A binder for the DUSAM domain-containing protein from Haloferax faces a problem of mixed chemistry. The site is largely helical, with leucine, valine, alanine and tyrosine side chains lying among charged glutamates and arginines. A nanobody has to cover the greasy parts while accommodating their polar neighbours. All structures and binding effects described here are computed, not measured in a laboratory.

The target sequence is: MTDAVDLPVRVRDALTAAFGDAREAIRSGDTETARECTEKASRILQHKVPPSPLKEQLKHGLAAVERTVADEPLVASEYLRLMKQLLDE

The starting nanobody is: QVQLQESGGGLVQAGGSLRLSCAASGRTSSLYFMGWFRQAPGKEREFVTAIIKDGSLTNYADSVKGRFTISRDNAKNTAYLQMNSLKPEDTAVYYCAGLSVSLSRSDSSKVYWGQGTQVTVSS

The two are predicted to dock like this:
Amino acid sequence: MTDAVDLPVRVRDALTAAFGDAREAIRSGDTETARECTEKASRILQHKVPPSPLKEQLKHGLAAVERTVADEPLVASEYLRLMKQLLDE
Amino acid sequence: QVQLQESGGGLVQAGGSLRLSCAASGRTSSLYFMGWFRQAPGKEREFVTAIIKDGSLTNYADSVKGRFTISRDNAKNTAYLQMNSLKPEDTAVYYCAGLSVSLSRSDSSKVYWGQGTQVTVSS
Repeated sequence: MTDAVDLPVRVRDALTAAFGDAREAIRSGDTETARECTEKASRILQHKVPPSPLKEQLKHGLAAVERTVADEPLVASEYLRLMKQLLDE
Repeated sequence: QVQLQESGGGLVQAGGSLRLSCAASGRTSSLYFMGWFRQAPGKEREFVTAIIKDGSLTNYADSVKGRFTISRDNAKNTAYLQMNSLKPEDTAVYYCAGLSVSLSRSDSSKVYWGQGTQVTVSS
């Protein structure tokens, strides 16, 4: 299996960018921007990614990041990094 | 609920090795992410390494890559941190963290922390 879900390049790039932007916002201490980035990623996921194991993994990850970003920013940031890795598989 | 218990810390000379264990108990089937963080005196807690449930993805802080290895034994619900080539800069309290993830219970996504284990690396 060379691609997890056959995402268009533009969708994969948009999700990767949103995860990266969220991590940058966390690094800057900007929790509100981080949440906006994860909400953007959630909308992309909902509307542009077909049902798949990858979609469910990313849904779980985004929910966890939203719940933890204020109180556990280090954990949220590393989870975003793992989710970017899932897109590269 | 999940409880995490670290062990294996101690005093070691620079260049030496230690192996930390983090035993998880309780509702461990939802622990998707397990990892290690550390906090040196007067510094903020920092990420060390993490592994996901099926072991397929690991992350390492740049400062420990090539020296530290995380592994996970799901039969024992235990994560391990093998620390080689230890430096005085690795001196810290090491905390195990576990992240429970559940979409069916949006309020049940939680980070669990162990009590910490001291690692002291003497020069």

Residues are numbered sequentially along each chain, not by an antibody scheme. Every replacement is in the nanobody, whose binding loops are called CDR1, CDR2 and CDR3. Each variant is built from, and compared with, the best design so far.

## Variant 1

Leu103→Gln/Val111→Tyr changes two CDR3 residues: Leu103 rests against the target's His60, and Val111 against its Glu72 and Val75. The pair is predicted to destabilize the complex, and no reliable binding arrangement emerges. Glutamine may weaken a nonpolar contact, or tyrosine may be too bulky, but their effects cannot be separated.

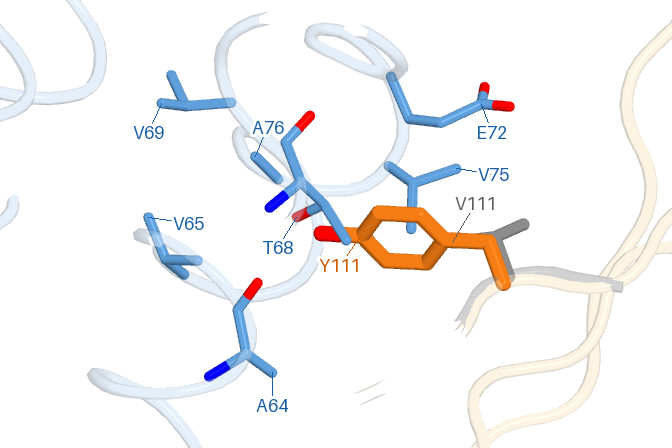
Val111→Tyr overlaid on the earlier pose near target Thr68, Glu72 and Val75, with the old side chain gray, the new one orange and target residues blue. Only one of the repeated predictions is pictured each time, with dashes for its possible hydrogen bonds; only those that persist from model to model count as bonds in the text.

## Variant 2

Ile52→Thr alters a CDR2 residue that touches the target's Leu82. The modelled interaction gets weaker, and the nanobody's placement becomes uncertain. Threonine keeps isoleucine's branching but is smaller and carries a hydroxyl, probably making it a poorer partner for leucine.

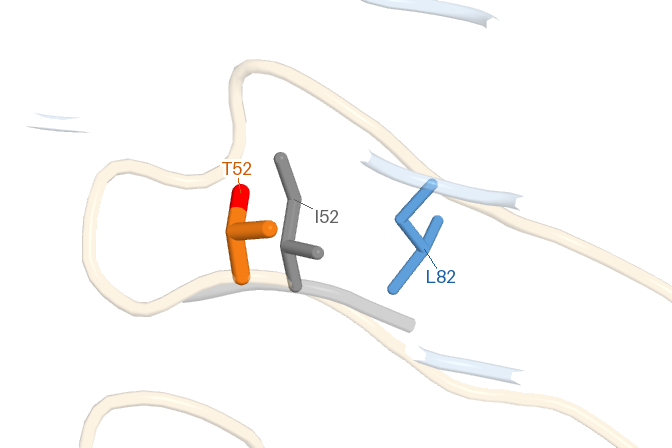
Ile52→Thr beside target Leu82.

## Variant 3

Ser109→Leu enlarges a CDR3 residue lying against the target's Arg67. This variant is expected to be a weaker binder. Its contacts cannot be read reliably, but a space that suits serine may be too tight for leucine.

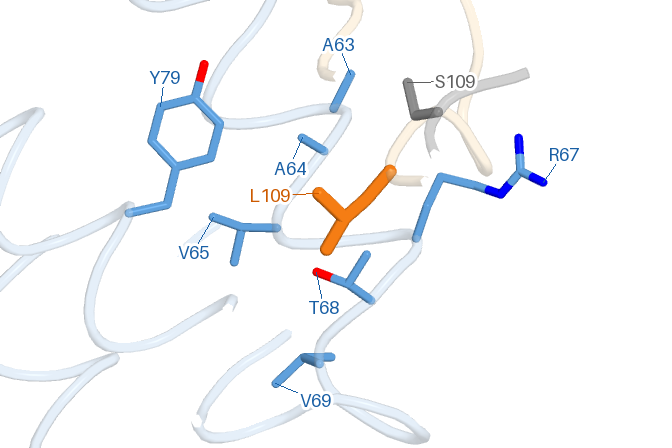
Ser109→Leu overlaid on the earlier pose near target Ala64, Arg67 and Thr68.

## Variant 4

Asn59→Phe puts an aromatic ring in CDR2, where asparagine meets the target's Arg81 and Leu82. The replacement is predicted to be harmful, leaving the binding geometry unresolved. Phenylalanine cannot make asparagine's hydrogen bonds, and its bulk may fit this partly polar spot badly.

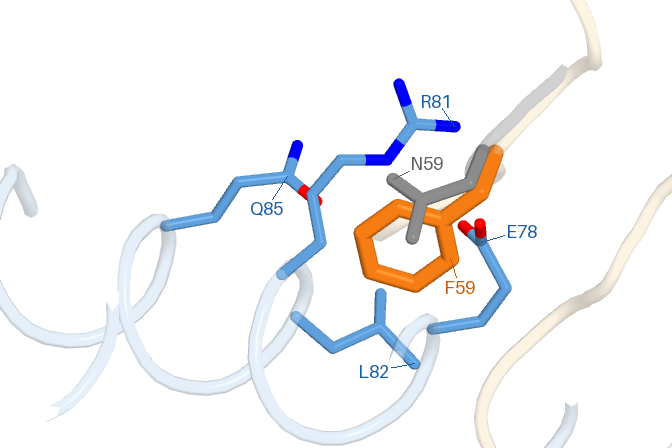
Asn59→Phe overlaid on the earlier pose near target Glu78, Arg81, Leu82 and Gln85.

## Variant 5

Leu99→Ile/Ser109→Arg acts on CDR3, where Leu99 contacts the target's Ala64 and Tyr79, and Ser109 its Arg67. The modelled interaction weakens, with no dependable pose. Arginine would bring bulk and a like charge close to target Arg67, while isoleucine shifts a branch toward the backbone. Either could be responsible.

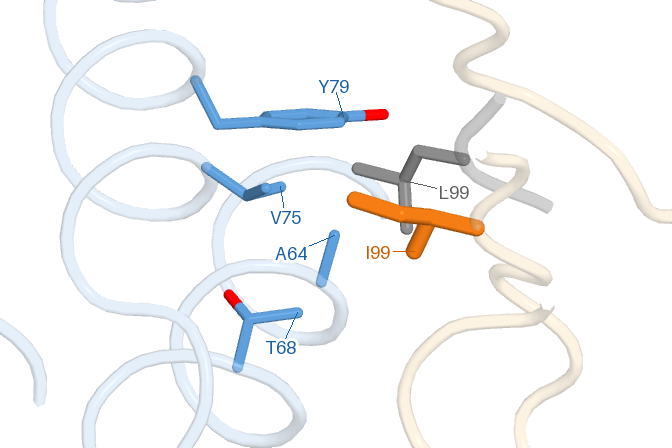
Leu99→Ile near target Ala64, Thr68, Val75 and Tyr79.

## Variant 6

Phe33→Gln/Leu103→Thr makes two hydrophobic residues polar. Phe33, in CDR1, lies against the target's Glu78 and Leu82, and Leu103 against its His60. Together they are predicted to destabilize the complex severely, and the nanobody finds no convincing position. Lost nonpolar surface is a likely cause, though each replacement's share is unknown.

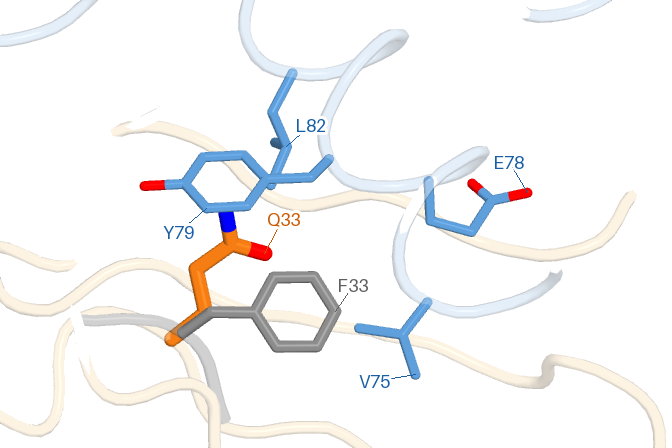
Phe33→Gln overlaid on the earlier pose near target Val75, Glu78, Tyr79 and Leu82.

## Variant 7

Asn59→Thr/Leu99→Ser shortens the residue beside the target's Arg81 and Leu82, along with the one beside its Ala64 and Tyr79. A weaker binder is expected, and its orientation is unclear. Serine may leave the tyrosine poorly covered, or threonine may lack asparagine's reach.

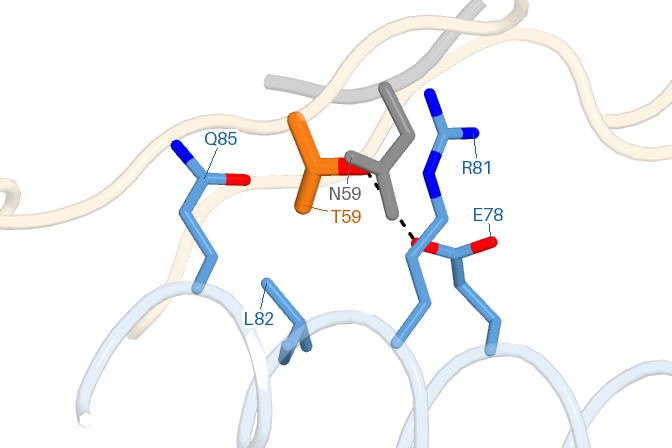
Asn59→Thr near target Glu78, Arg81, Leu82 and Gln85.

## Variant 8

Ile52→Leu swaps the residue touching the target's Leu82 for its isomer. The replacement is predicted to stabilize the complex. Leu52 keeps that contact and also reaches target Tyr79, perhaps because branching farther from the backbone lets it span both side chains. It is carried forward into the best design so far.

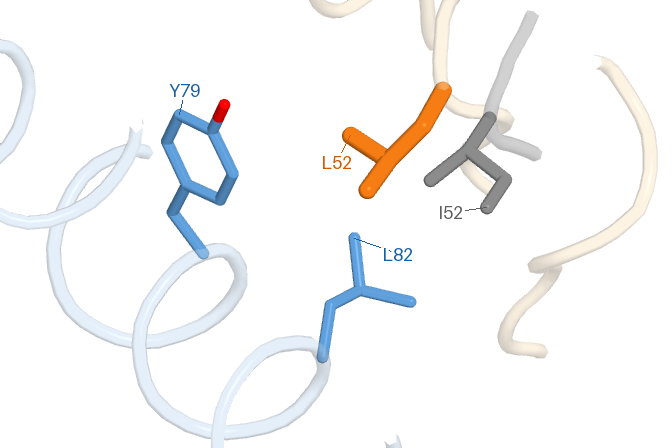
Ile52→Leu beside target Tyr79 and Leu82.

## Variant 9

Tyr32→Phe removes the hydroxyl from a CDR1 residue that contacts the target's His60 and Tyr79. The modelled interaction gets weaker. Phe32 loses the histidine contact and only grazes the tyrosine, suggesting that the polar tip helps this ring settle against the target.

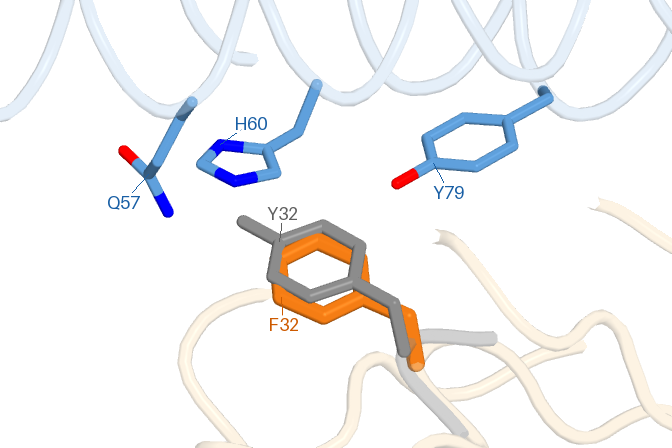
Tyr32→Phe near target Gln57, His60 and Tyr79.

## Variant 10

Ser108→Pro changes a CDR3 residue in faint contact with the target's Arg67. This is predicted to be helpful. Proline's contact is just as faint, so the contacts do not explain the gain, although its ring may steady the loop in a useful shape. Pro108 joins Leu52 in the best design so far.

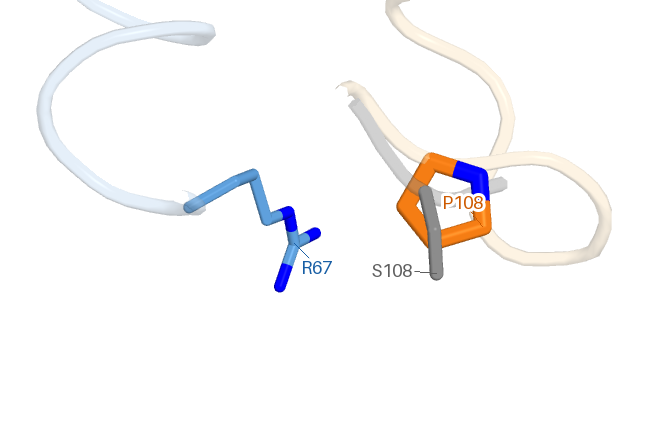
Ser108→Pro beside target Arg67.

## Variant 11

Ala50→Phe/Thr58→Val changes two CDR2 residues. Ala50 just brushes the target's Leu82, and the backbone of Thr58 hydrogen-bonds to its Gln85. The variant is expected to be a much weaker binder, and the model cannot place it with confidence. Valine could in principle keep a backbone bond, so crowding by phenylalanine is plausible, but neither replacement is tested alone.

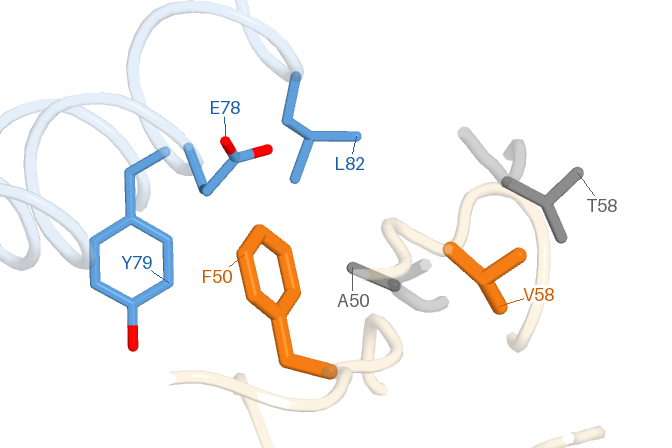
The Ala50→Phe/Thr58→Val variant near target Glu78, Tyr79 and Leu82.

## Variant 12

Val111→Ser trims a side chain now nestled against the target's Thr68, Glu72 and Val75. The modelled interaction becomes far weaker, without a trustworthy pose. Serine probably leaves this small nonpolar niche unfilled. Considering the earlier tyrosine variant too, a compact hydrophobic residue seems the best match.

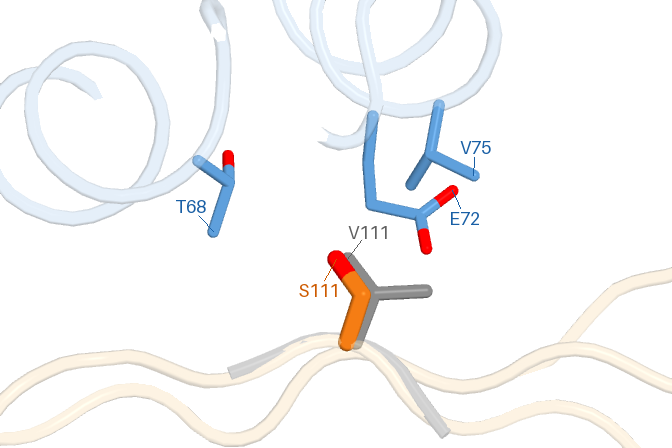
Val111→Ser overlaid on the earlier pose near target Thr68, Glu72 and Val75.

## Variant 13

Ser109→Phe introduces a ring where serine now contacts the target's Ala64 and Arg67. It is predicted to be very harmful, and the binding mode is left in doubt. Leucine, arginine and phenylalanine have all appeared here in variants with weaker predicted binding, which suggests little room against the helix.

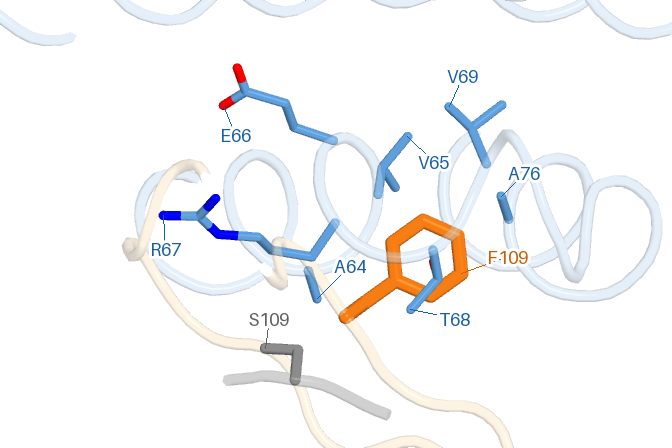
Ser109→Phe overlaid on the earlier pose near target Ala64, Arg67 and Thr68.

## Variant 14

Val101→Ile adds one carbon to a CDR3 residue seated among the target's His60, Ala64 and Tyr79. This is predicted to destabilize the complex greatly, and no clear pose remains. Since both side chains are hydrophobic and similarly branched, a tight limit on size is the likely reason.

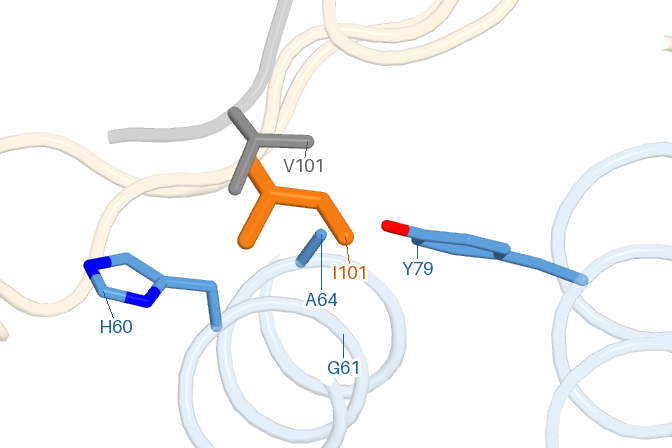
Val101→Ile near target His60, Gly61, Ala64 and Tyr79.

## Variant 15

Leu52→Ile restores the original residue where leucine contacts the target's Tyr79 and Leu82. The replacement is predicted to be harmless, leaving binding about the same. Ile52 makes only light contact with target Gln57, Tyr79 and Leu82. Leucine's earlier advantage does not reappear now that Pro108 is present, so it may depend on context. The best design so far keeps Leu52.

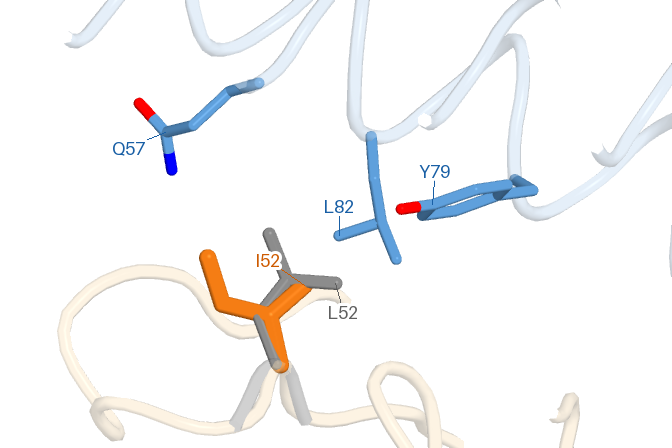
Leu52→Ile near target Gln57, Tyr79 and Leu82.

## Variant 16

Phe33→Leu exchanges a ring now spanning the target's Val75, Tyr79 and Leu82 for a smaller hydrophobic side chain. A much weaker binder is expected. Leu33 holds on to the tyrosine but loses the valine and leucine. Hydrophobicity alone seems insufficient, and the ring's breadth probably bridges these turns of helix.

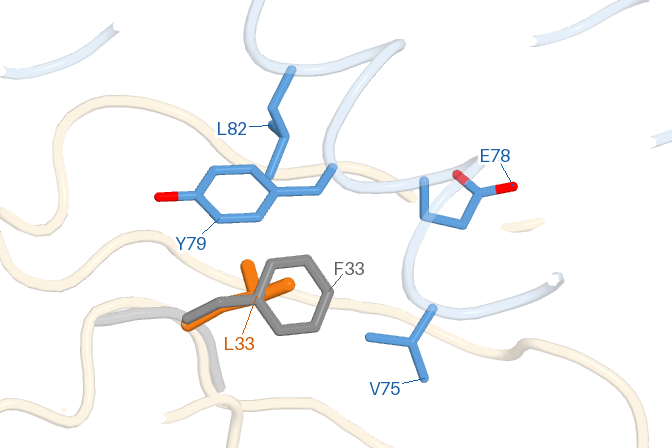
Phe33→Leu near target Val75, Glu78, Tyr79 and Leu82.

## Variant 17

Tyr32→Asn/Lys110→Arg alters CDR1, where Tyr32 leans on the target's Tyr79, and CDR3, where Lys110 skims its Thr68. The modelled interaction gets stronger. Asn32 and Arg110 touch those same partners only lightly. Elsewhere, nanobody Pro108 settles against target Arg67, while nanobody Leu57 and Asn59 lose contact with target Leu82, and nanobody Leu99 with target Ala64. These shifts do not clearly explain the gain, and neither replacement can be credited alone. Both are carried forward.

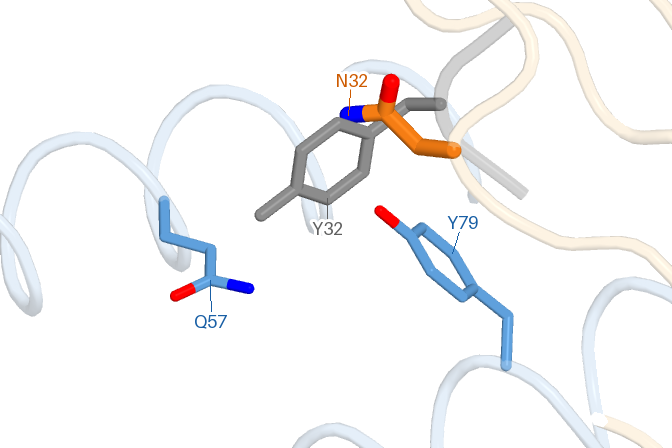
Tyr32→Asn near target Gln57 and Tyr79.

## Variant 18

Leu52→Glu places a charge where leucine now touches the target's Tyr79, Leu82 and Leu86. It is predicted to destabilize the complex strongly, and the interface becomes ill defined. Burying a carboxylate against this greasy patch is probably costly, in line with the earlier result for polar threonine. Leu52 stays.

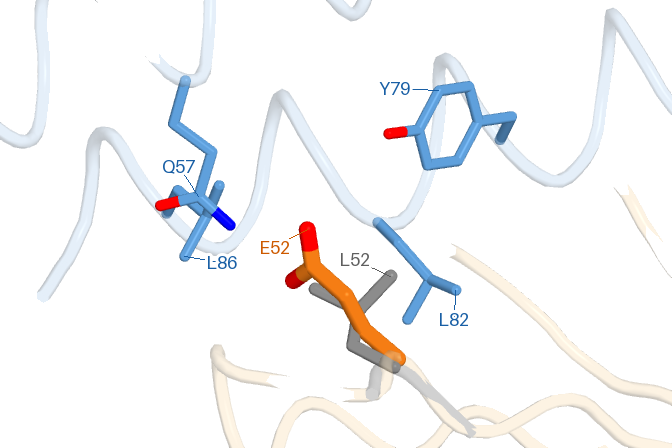
Leu52→Glu overlaid on the earlier pose near target Gln57, Tyr79, Leu82 and Leu86.

## What this target wants

The best design overall is variant 17, carrying Tyr32→Asn/Ile52→Leu/Ser108→Pro/Lys110→Arg. It is expected to be a much stronger binder than the starting nanobody, and its interface is modelled with confidence.

Its sequence is: QVQLQESGGGLVQAGGSLRLSCAASGRTSSLNFMGWFRQAPGKEREFVTAILKDGSLTNYADSVKGRFTISRDNAKNTAYLQMNSLKPEDTAVYYCAGLSVSLSRSDPSRVYWGQGTQVTVSS

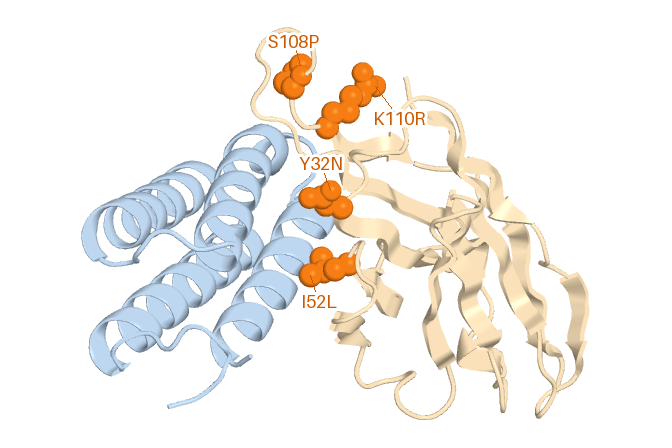
The whole final complex, with the target pale blue, the nanobody pale orange and side chains that differ from the start as orange spheres.

The predictions favor closely fitted hydrophobic cover for the target's Val75, Tyr79, Leu82 and Leu86. On the nanobody, that means a broad ring at Phe33 and leucine or isoleucine at 52. They also favor compact residues near target Ala64 and Thr68: valine at 101 and 111, and serine at 109. Nanobody Leu99 and Leu103 add contacts with target Tyr79 and His60, though they were changed only in pairs.

At the polar margin, nanobody Asn59 hydrogen-bonds to target Arg81 and Gln85. The framework contributes too, although it was never varied: Phe37, Arg45 and Phe47 together cover target Leu74, Val75 and Glu78, and Trp113 hydrogen-bonds to target Glu72. Around the edges, the predictions favor Pro108, and Asn32 together with Arg110, for less certain reasons.

The changes they disfavor are extra bulk at nanobody positions 101 and 109, phenylalanine at 32 or 59, smaller side chains at 33 and 111, and polarity or charge at 52.